A binder for the CGGC domain-containing protein from Eubacteriales faces a site of mixed chemistry. Small nonpolar side chains lie among lysines, a serine and exposed backbone groups, so the binder must cover hydrophobic surface while compensating the polar atoms it takes out of water.

The target sequence is: MKRIAMLTCLNATAICSSGGCFKAFNNRDKTFEIYKGEDVELCAFFHCNGCGCDYENDEAFHEKLDRIISMNLDSVHKGVCTFPKGNECEVIKKISERLEKSGVKIIKGTHQ

The starting design, a helical minibinder of 77 residues, is: REELLRRILRYGRTARPYIEDEAVERFGIGEDFDAKFLRLAANDDEFVEFFADAIEDYFDEDGARQYRRLVAELRAQ

A model of the two together, with the target as the first chain:
């Protein structure tokens, strides 16, 4: 059983329903096609701690990341909303690095 | 009308980091973003297509459809 999560931009949730991400997962489409014919569980859908917030010193957010890591995820897919103009958001990059250090594979993209 | 403009502007403000460089280059929307965004939404079909496509690409189809619906409502007034 593959265990995965999705990571997207918190700011984008002001107008994005996340429906594209979930539709792509449910249909095993785009970056999720690697799971066709496999048992896969979507364990979490989570975000950064917000634009303008102090990532380094947000204790509650880092406790949440500890809980995410404890889920023993195989992979995390990052939504394209985390790459404004093709450039990765700095906070998302830091979150990705922390997840990678724990052994999680980071995959760019959900529904594109 | 004023509420409708606020709803449309929320899209512009949220997506600004994704489209701002191209919007400046192609549509001249550098300074006074809010007012120029609303003016382009009301009057420029090419801008509406550009912006709605960006919403679909970065966020989702439902957001792009809702934005187009709000613009159509604005233009019908």
């Amino acid at each position: 059983m593959k265990r995965i999560a999705m990571l997207t931009c918190l700011n984008a949730t002001a107008i994005c329903s996340s429906g594209g991400c979930f539709k792509a997962f449910n249909n095993r489409d785009k970056t999720f096609e690697i799971y066709k014919g496999e048992d896969v569980e979507l364990c979490a859908f989570f975000h950064c701690n917000g634009c303008g917030c102090d990532y380094e010193n947000d204790e509650a957010f880092h406790e949440k990341l500890d809980r995410i890591i404890s889920m023993n995820l195989d992979s995390v897919h990052k939504g394209v909303c985390t790459f404004p103009k093709g450039n990765e958001c700095e906070v998302i990059k830091k979150i990705s690095e922390r997840l990678e250090k724990s052994g999680v594979k980071i995959i760019k993209g959900t529904h594109q | 009308r004023e509420e409708l403009l606020r709803r449309i502007l929320r899209y512009g403000r949220t997506a600004r980091p994704y489209i701002e460089d191209e919007a400046v280059e192609r549509f001249g929307i550098g300074e006074d973003f809010d007012a120029k965004f609303l003016r382009l939404a009301a009057n420029d079909d090419e801008f509406v297509e550009f912006f709605a496509d960006a919403i679909e690409d970065y966020f989702d189809e439902d957001g792009a459809r809702q934005y187009r619906r709000l613009v159509a409502e604005l233009r019908a007034q």

None of these binders has been made or assayed, and all structures and effects on binding are computed predictions. In the starting model, the binder's first helix lays Y11 and T14 against target I15, and Y18 against C81 and P84. Binder D21 pairs with target K85, while Y58, F59 and D60 meet a surface stretching from target V80 to S17. Each mutant is built on the running best and compared with it.

The first mutant is Y18H/Y58N, and its predicted effect is negative. Histidine preserves the packing of Y18 and its hydrogen bond to the target's C81 backbone. In helix 4, however, asparagine gives up the packing of Y58 on target V80 and its hydrogen bond to the K85 backbone. Position 58 is the likelier cause, though the pair does not isolate it.

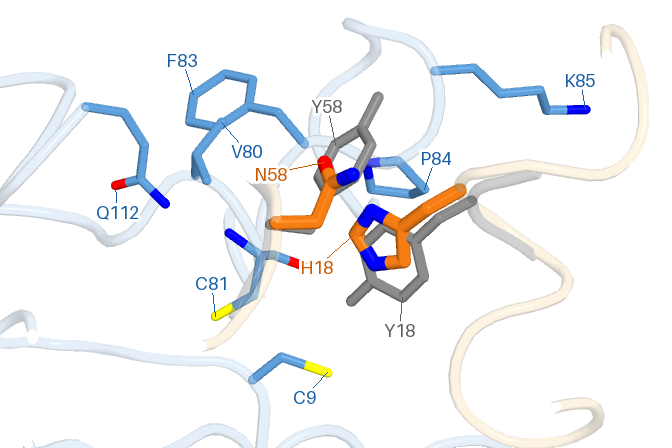
Y18H/Y58N near target V80, C81, P84 and K85, with old side chains in gray, new ones in orange and target residues in blue. In every panel, a dashed line is a polar contact in that particular model; the description keeps to bonds found in a majority of the models.

D21V/Y58I is far inferior by the score. Valine in helix 2 cannot keep the salt bridge to target K85, and isoleucine rests on target C81 in place of the tyrosine's contacts with V80 and K85. A new backbone hydrogen bond between binder P17 and target K85 apparently does not make up for these losses.

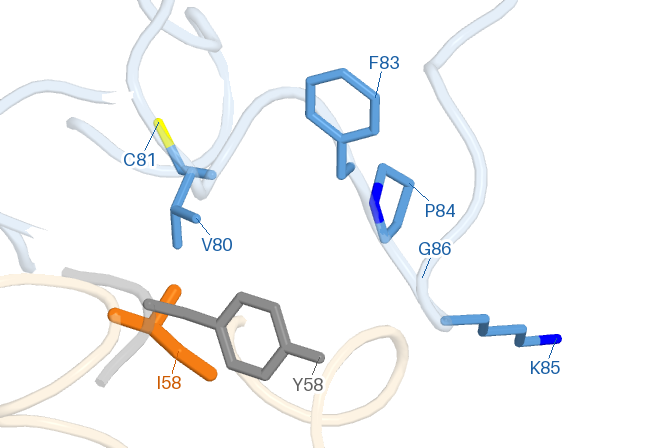
Y58I beside target V80, C81 and K85.

The single substitution F59N has a strongly negative predicted effect. The phenylalanine, in helix 4, sits against target A12, I15, C16 and C81, and with asparagine there the binder cannot be placed reliably. A small polar amide is probably a poor match for this nonpolar patch.

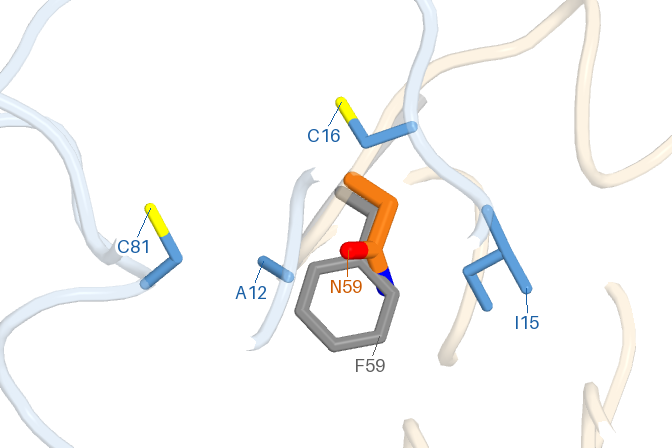
F59N with target A12, I15, C16 and C81.

By the score, Y18N/G63S is much inferior to the starting design. The modelled pose is uncertain, so no new contacts can be read. Asparagine may be too short to reach target C81 and P84 as tyrosine and histidine do, or serine in helix 5 may crowd the space near target I15.

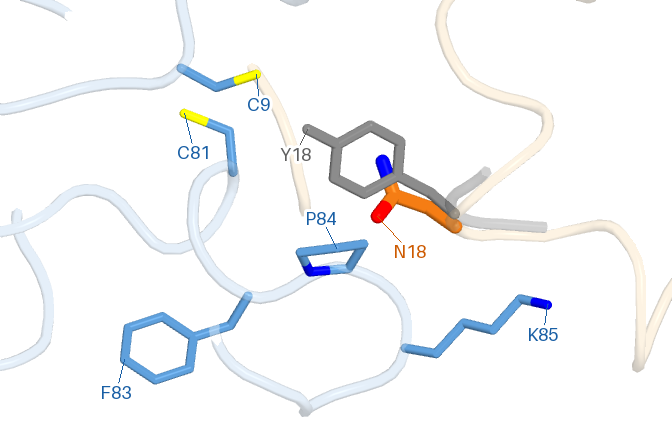
Y18N with target C9, C81 and P84.

For Y11F/D57E, the predicted effect is essentially neutral, and the pair is not kept. Phenylalanine covers target I15 as tyrosine does, suggesting that the hydroxyl is dispensable. Binder E57 gains a hydrogen bond to target Q112 through its backbone, with no evident net benefit.

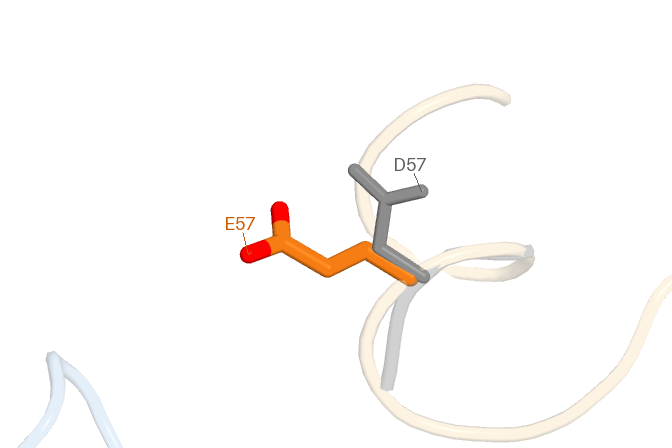
D57E, with no target residue near enough to be drawn.

The mutant D60W/G63A is superior by the score and becomes the running best. The loop aspartate touched target C16 and hydrogen-bonded to S17, whereas tryptophan lies on G19, G20 and H111. Glycines leave the backbone exposed, which plausibly suits a broad, flat ring. Binder D62 takes over hydrogen bonding to S17, while F59 loses its backbone bond to target H111. A63 only grazes target I15, as glycine did, so tryptophan is the more likely contributor, though it is not tested alone.

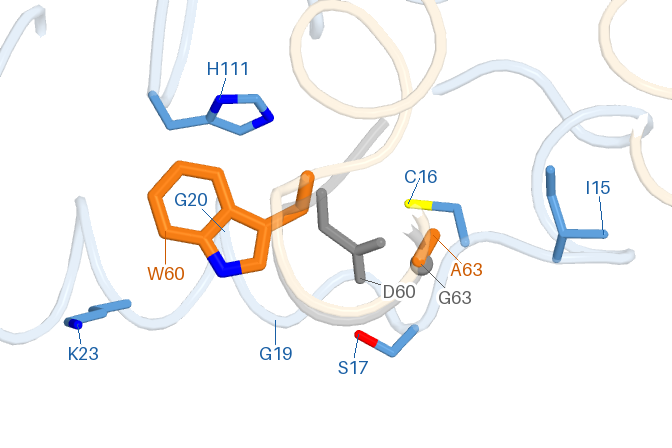
D60W/G63A among target I15, S17, G19, G20 and H111.

With P17Y, the predicted effect is negative. The proline in helix 1 only brushes target P84 and K85. Tyrosine packs against P84, but binder F59 loses contact with target C81, so a gain at the edge may come at the expense of the central fit.

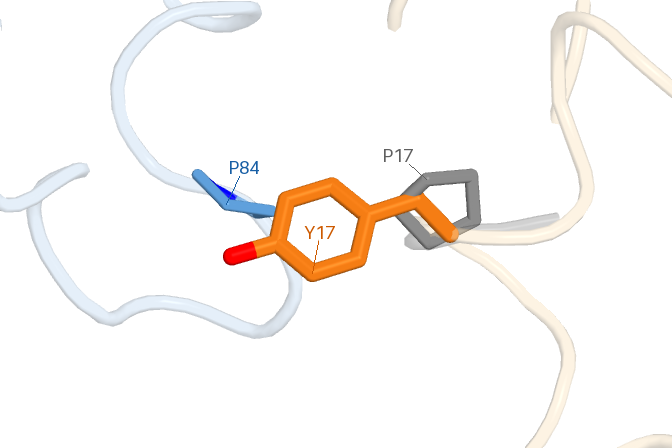
P17Y next to target P84.

E61H has a positive predicted effect and is carried forward with D60W/G63A. The glutamate in helix 5 lies at the fringe of target K23, and histidine makes no lasting target contact. Elsewhere, binder E20 replaces D21 in packing against target K85. The benefit may be indirect, and the local contacts do not explain it.

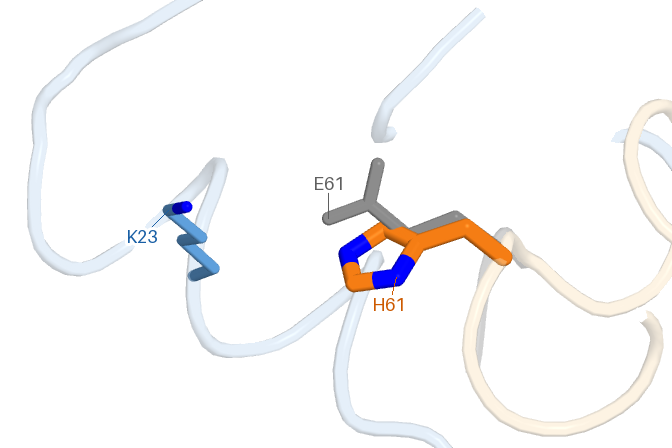
E61H near target K23.

Against this new running best, I19H/Y58W is far inferior by the score. Tryptophan still covers target V80 but lacks the tyrosine's hydrogen bond to the K85 backbone. In the loop after helix 1, position 19 loses its faint contact with K85, and E20 no longer packs there. Either substitution could be responsible.

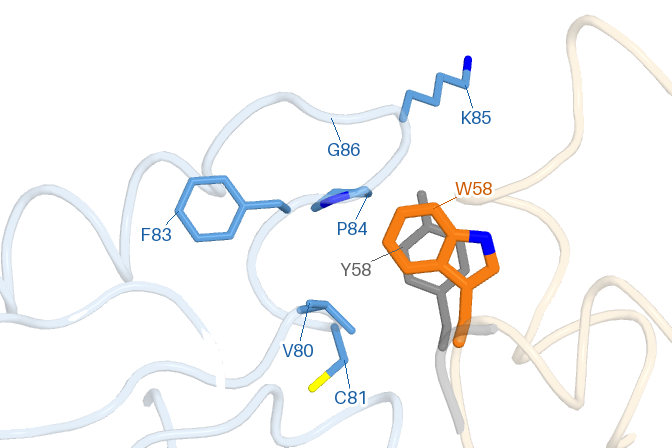
Y58W beside target V80, C81 and K85.

The predicted effect of E20Q is negative. Glutamate in this loop lies against target K85, whereas glutamine finds no stable partner. Since the two are similar in size, attraction between the carboxylate and the lysine may be what holds the contact.

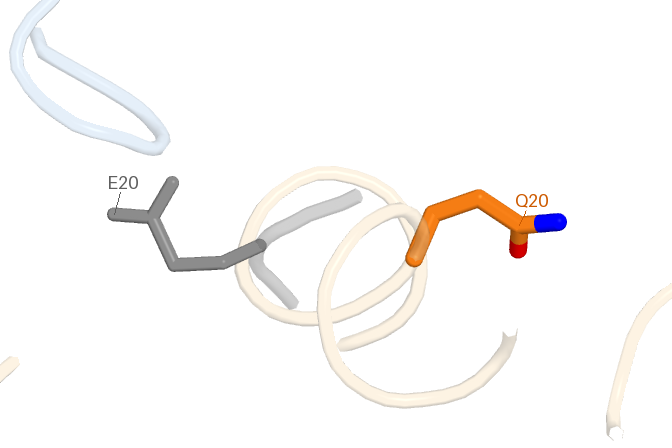
E20Q, with the old binder laid onto the new pose and no target residue close enough to draw.

Combining substitutions in Y58I/A63I gives a large negative predicted effect. I63 reaches target I15 and C16, and binder F59 recovers its backbone bond to target H111. Yet I58 merely skims target V80 and has no hydrogen bond to K85, while binder W60 slips off target G19 and E20 yields its packing on K85 to D21. Added nonpolar contact seems not to repay the loss of the tyrosine, although the bulk of I63 may itself do harm.

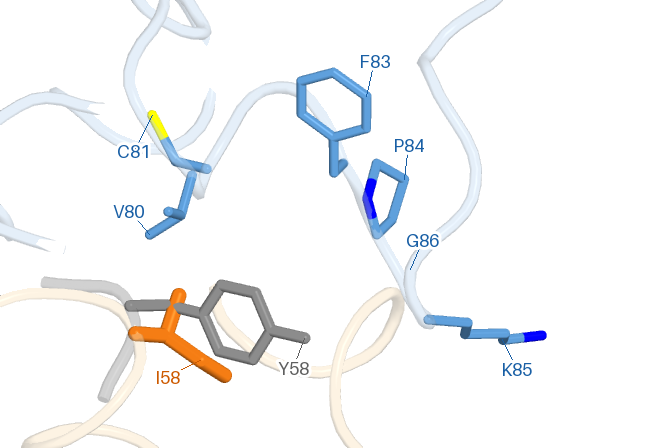
Y58I with target V80, P84 and K85.

P17L proves inferior by the score. Like tyrosine, leucine packs against target P84. Binder T14 regains a backbone hydrogen bond to target N11, and D21 displaces E20 against K85. Both replacements add contact without benefit, which suggests that proline matters for the backbone shape it imposes.

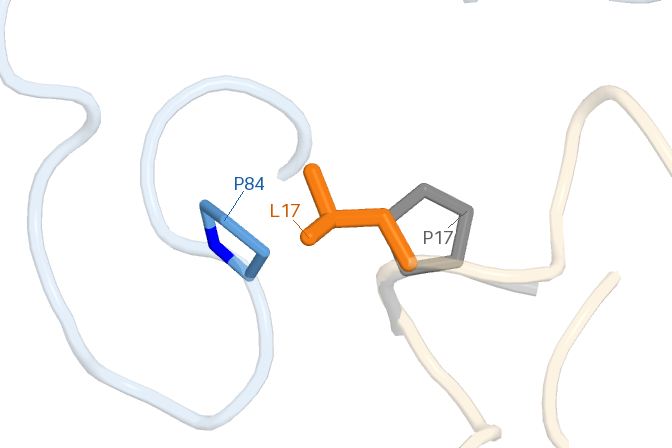
P17L next to target P84.

For E20Y, the predicted effect is negative. The ring does not settle on target K85 as glutamate did, and the return of binder D21 packing there and of the T14 bond to target N11 is not enough. Loss of charge is again a plausible cause.

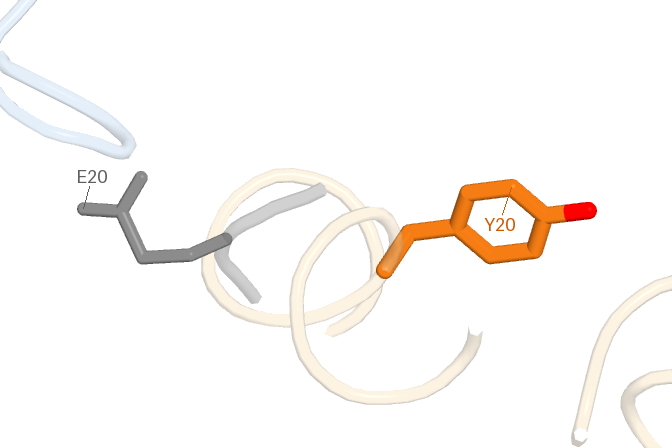
E20Y, with the old binder superposed on the new pose and no target residue within drawing distance.

The D57N mutant is inferior to the running best by the score. In the running best, this helix 4 aspartate hydrogen-bonds through its backbone to target Q112. Asparagine makes only glancing contacts, and binder E20 cedes its packing on target K85 to D21. As glutamate was tolerated in an earlier pair, negative charge may help position this segment.

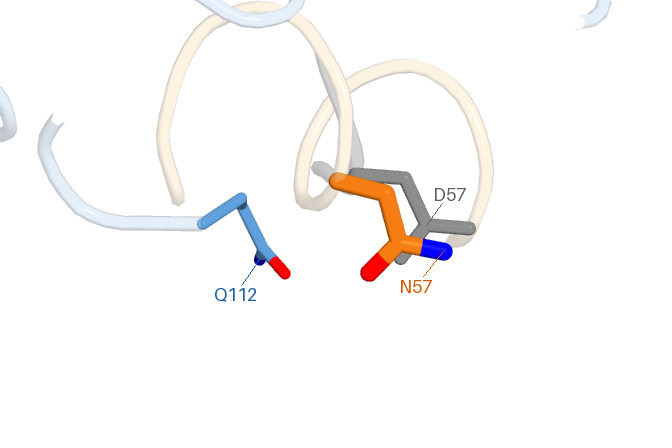
D57N near target Q112.

E20L carries a negative predicted effect. Leucine could in principle lie along the hydrocarbon stem of target K85, but it keeps no steady contact. Amide, aromatic and aliphatic replacements all fall short here, consistent with a preference for an acid.

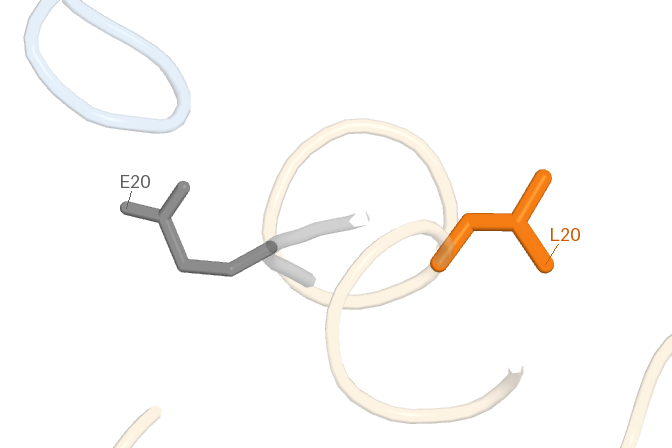
E20L, with the old binder overlaid on the new pose and no target residue near enough to show.

With I55N, the design is far inferior by the score. Both residues scarcely touch target I15, so direct contact does not account for the drop, and the accompanying shifts at binder T14, E20 and D21 also occur in the milder P17L. Isoleucine may instead support helix 4 within the binder's own core, where an amide would be poorly accommodated.

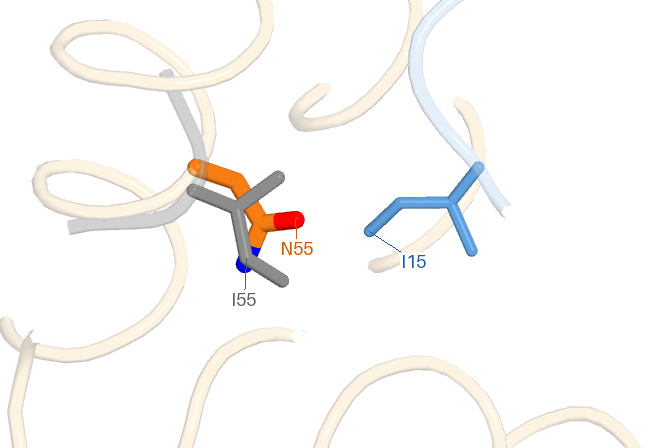
I55N near target I15.

The predicted effect of D62Q is strongly negative. The helix 5 aspartate hydrogen-bonds to target S17, while the longer, neutral glutamine holds no target contact. Packing on target K85 also passes from binder E20 to D21. With D60 already replaced, the serine is probably left without a partner.

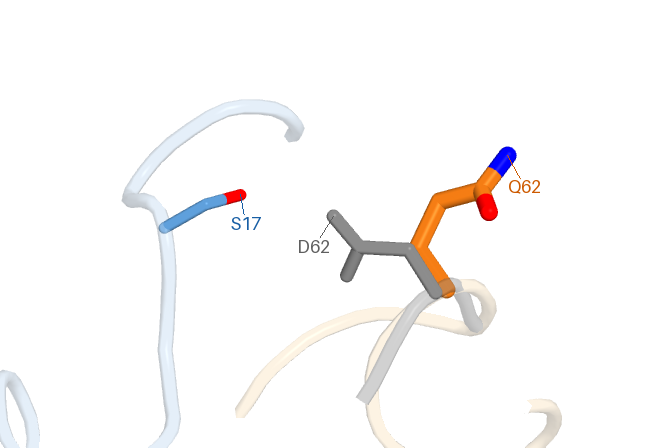
D62Q beside target S17.

The best design overall carries D60W/E61H/G63A. It is far superior to the start by the score, and its interface is predicted with confidence.

Its sequence is: REELLRRILRYGRTARPYIEDEAVERFGIGEDFDAKFLRLAANDDEFVEFFADAIEDYFWHDAARQYRRLVAELRAQ

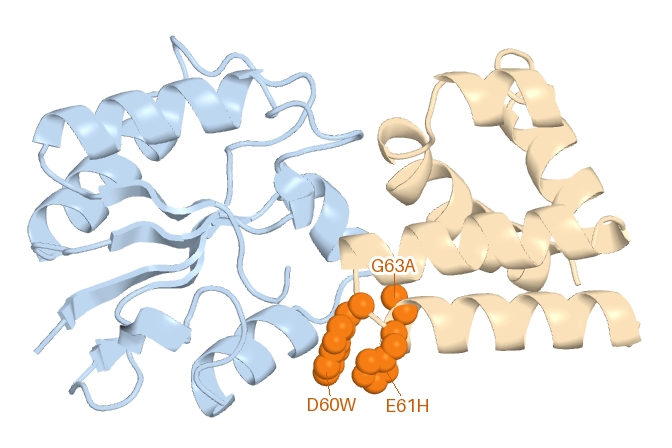
The final complex, with the target in pale blue, the binder in pale orange and the side chains of D60W/E61H/G63A as orange spheres.

The predictions favor an aromatic center bordered by acids. Binder F59 covers the nonpolar patch of target A12, I15, C16 and C81, with T14 and a ring at position 11 also covering I15. W60 lies over target G19, G20 and H111. Y18 and Y58 combine packing with hydrogen bonds to the target backbone, although the evidence for W60 and both tyrosines comes from paired substitutions. Around them, the models prefer D62 for target S17, E20 and D21 for target K85, and an acid at position 57 near target Q112. Histidine is preferred to glutamate at position 61, for reasons that remain unclear.

The predictions disfavor replacing the central rings with small polar or aliphatic side chains, neutralizing those bordering acids, putting bulky residues in place of P17, and making I55 polar. Extra contact alone is not reliably rewarded at this site, and a residue that hardly meets the target can still matter greatly to predicted binding.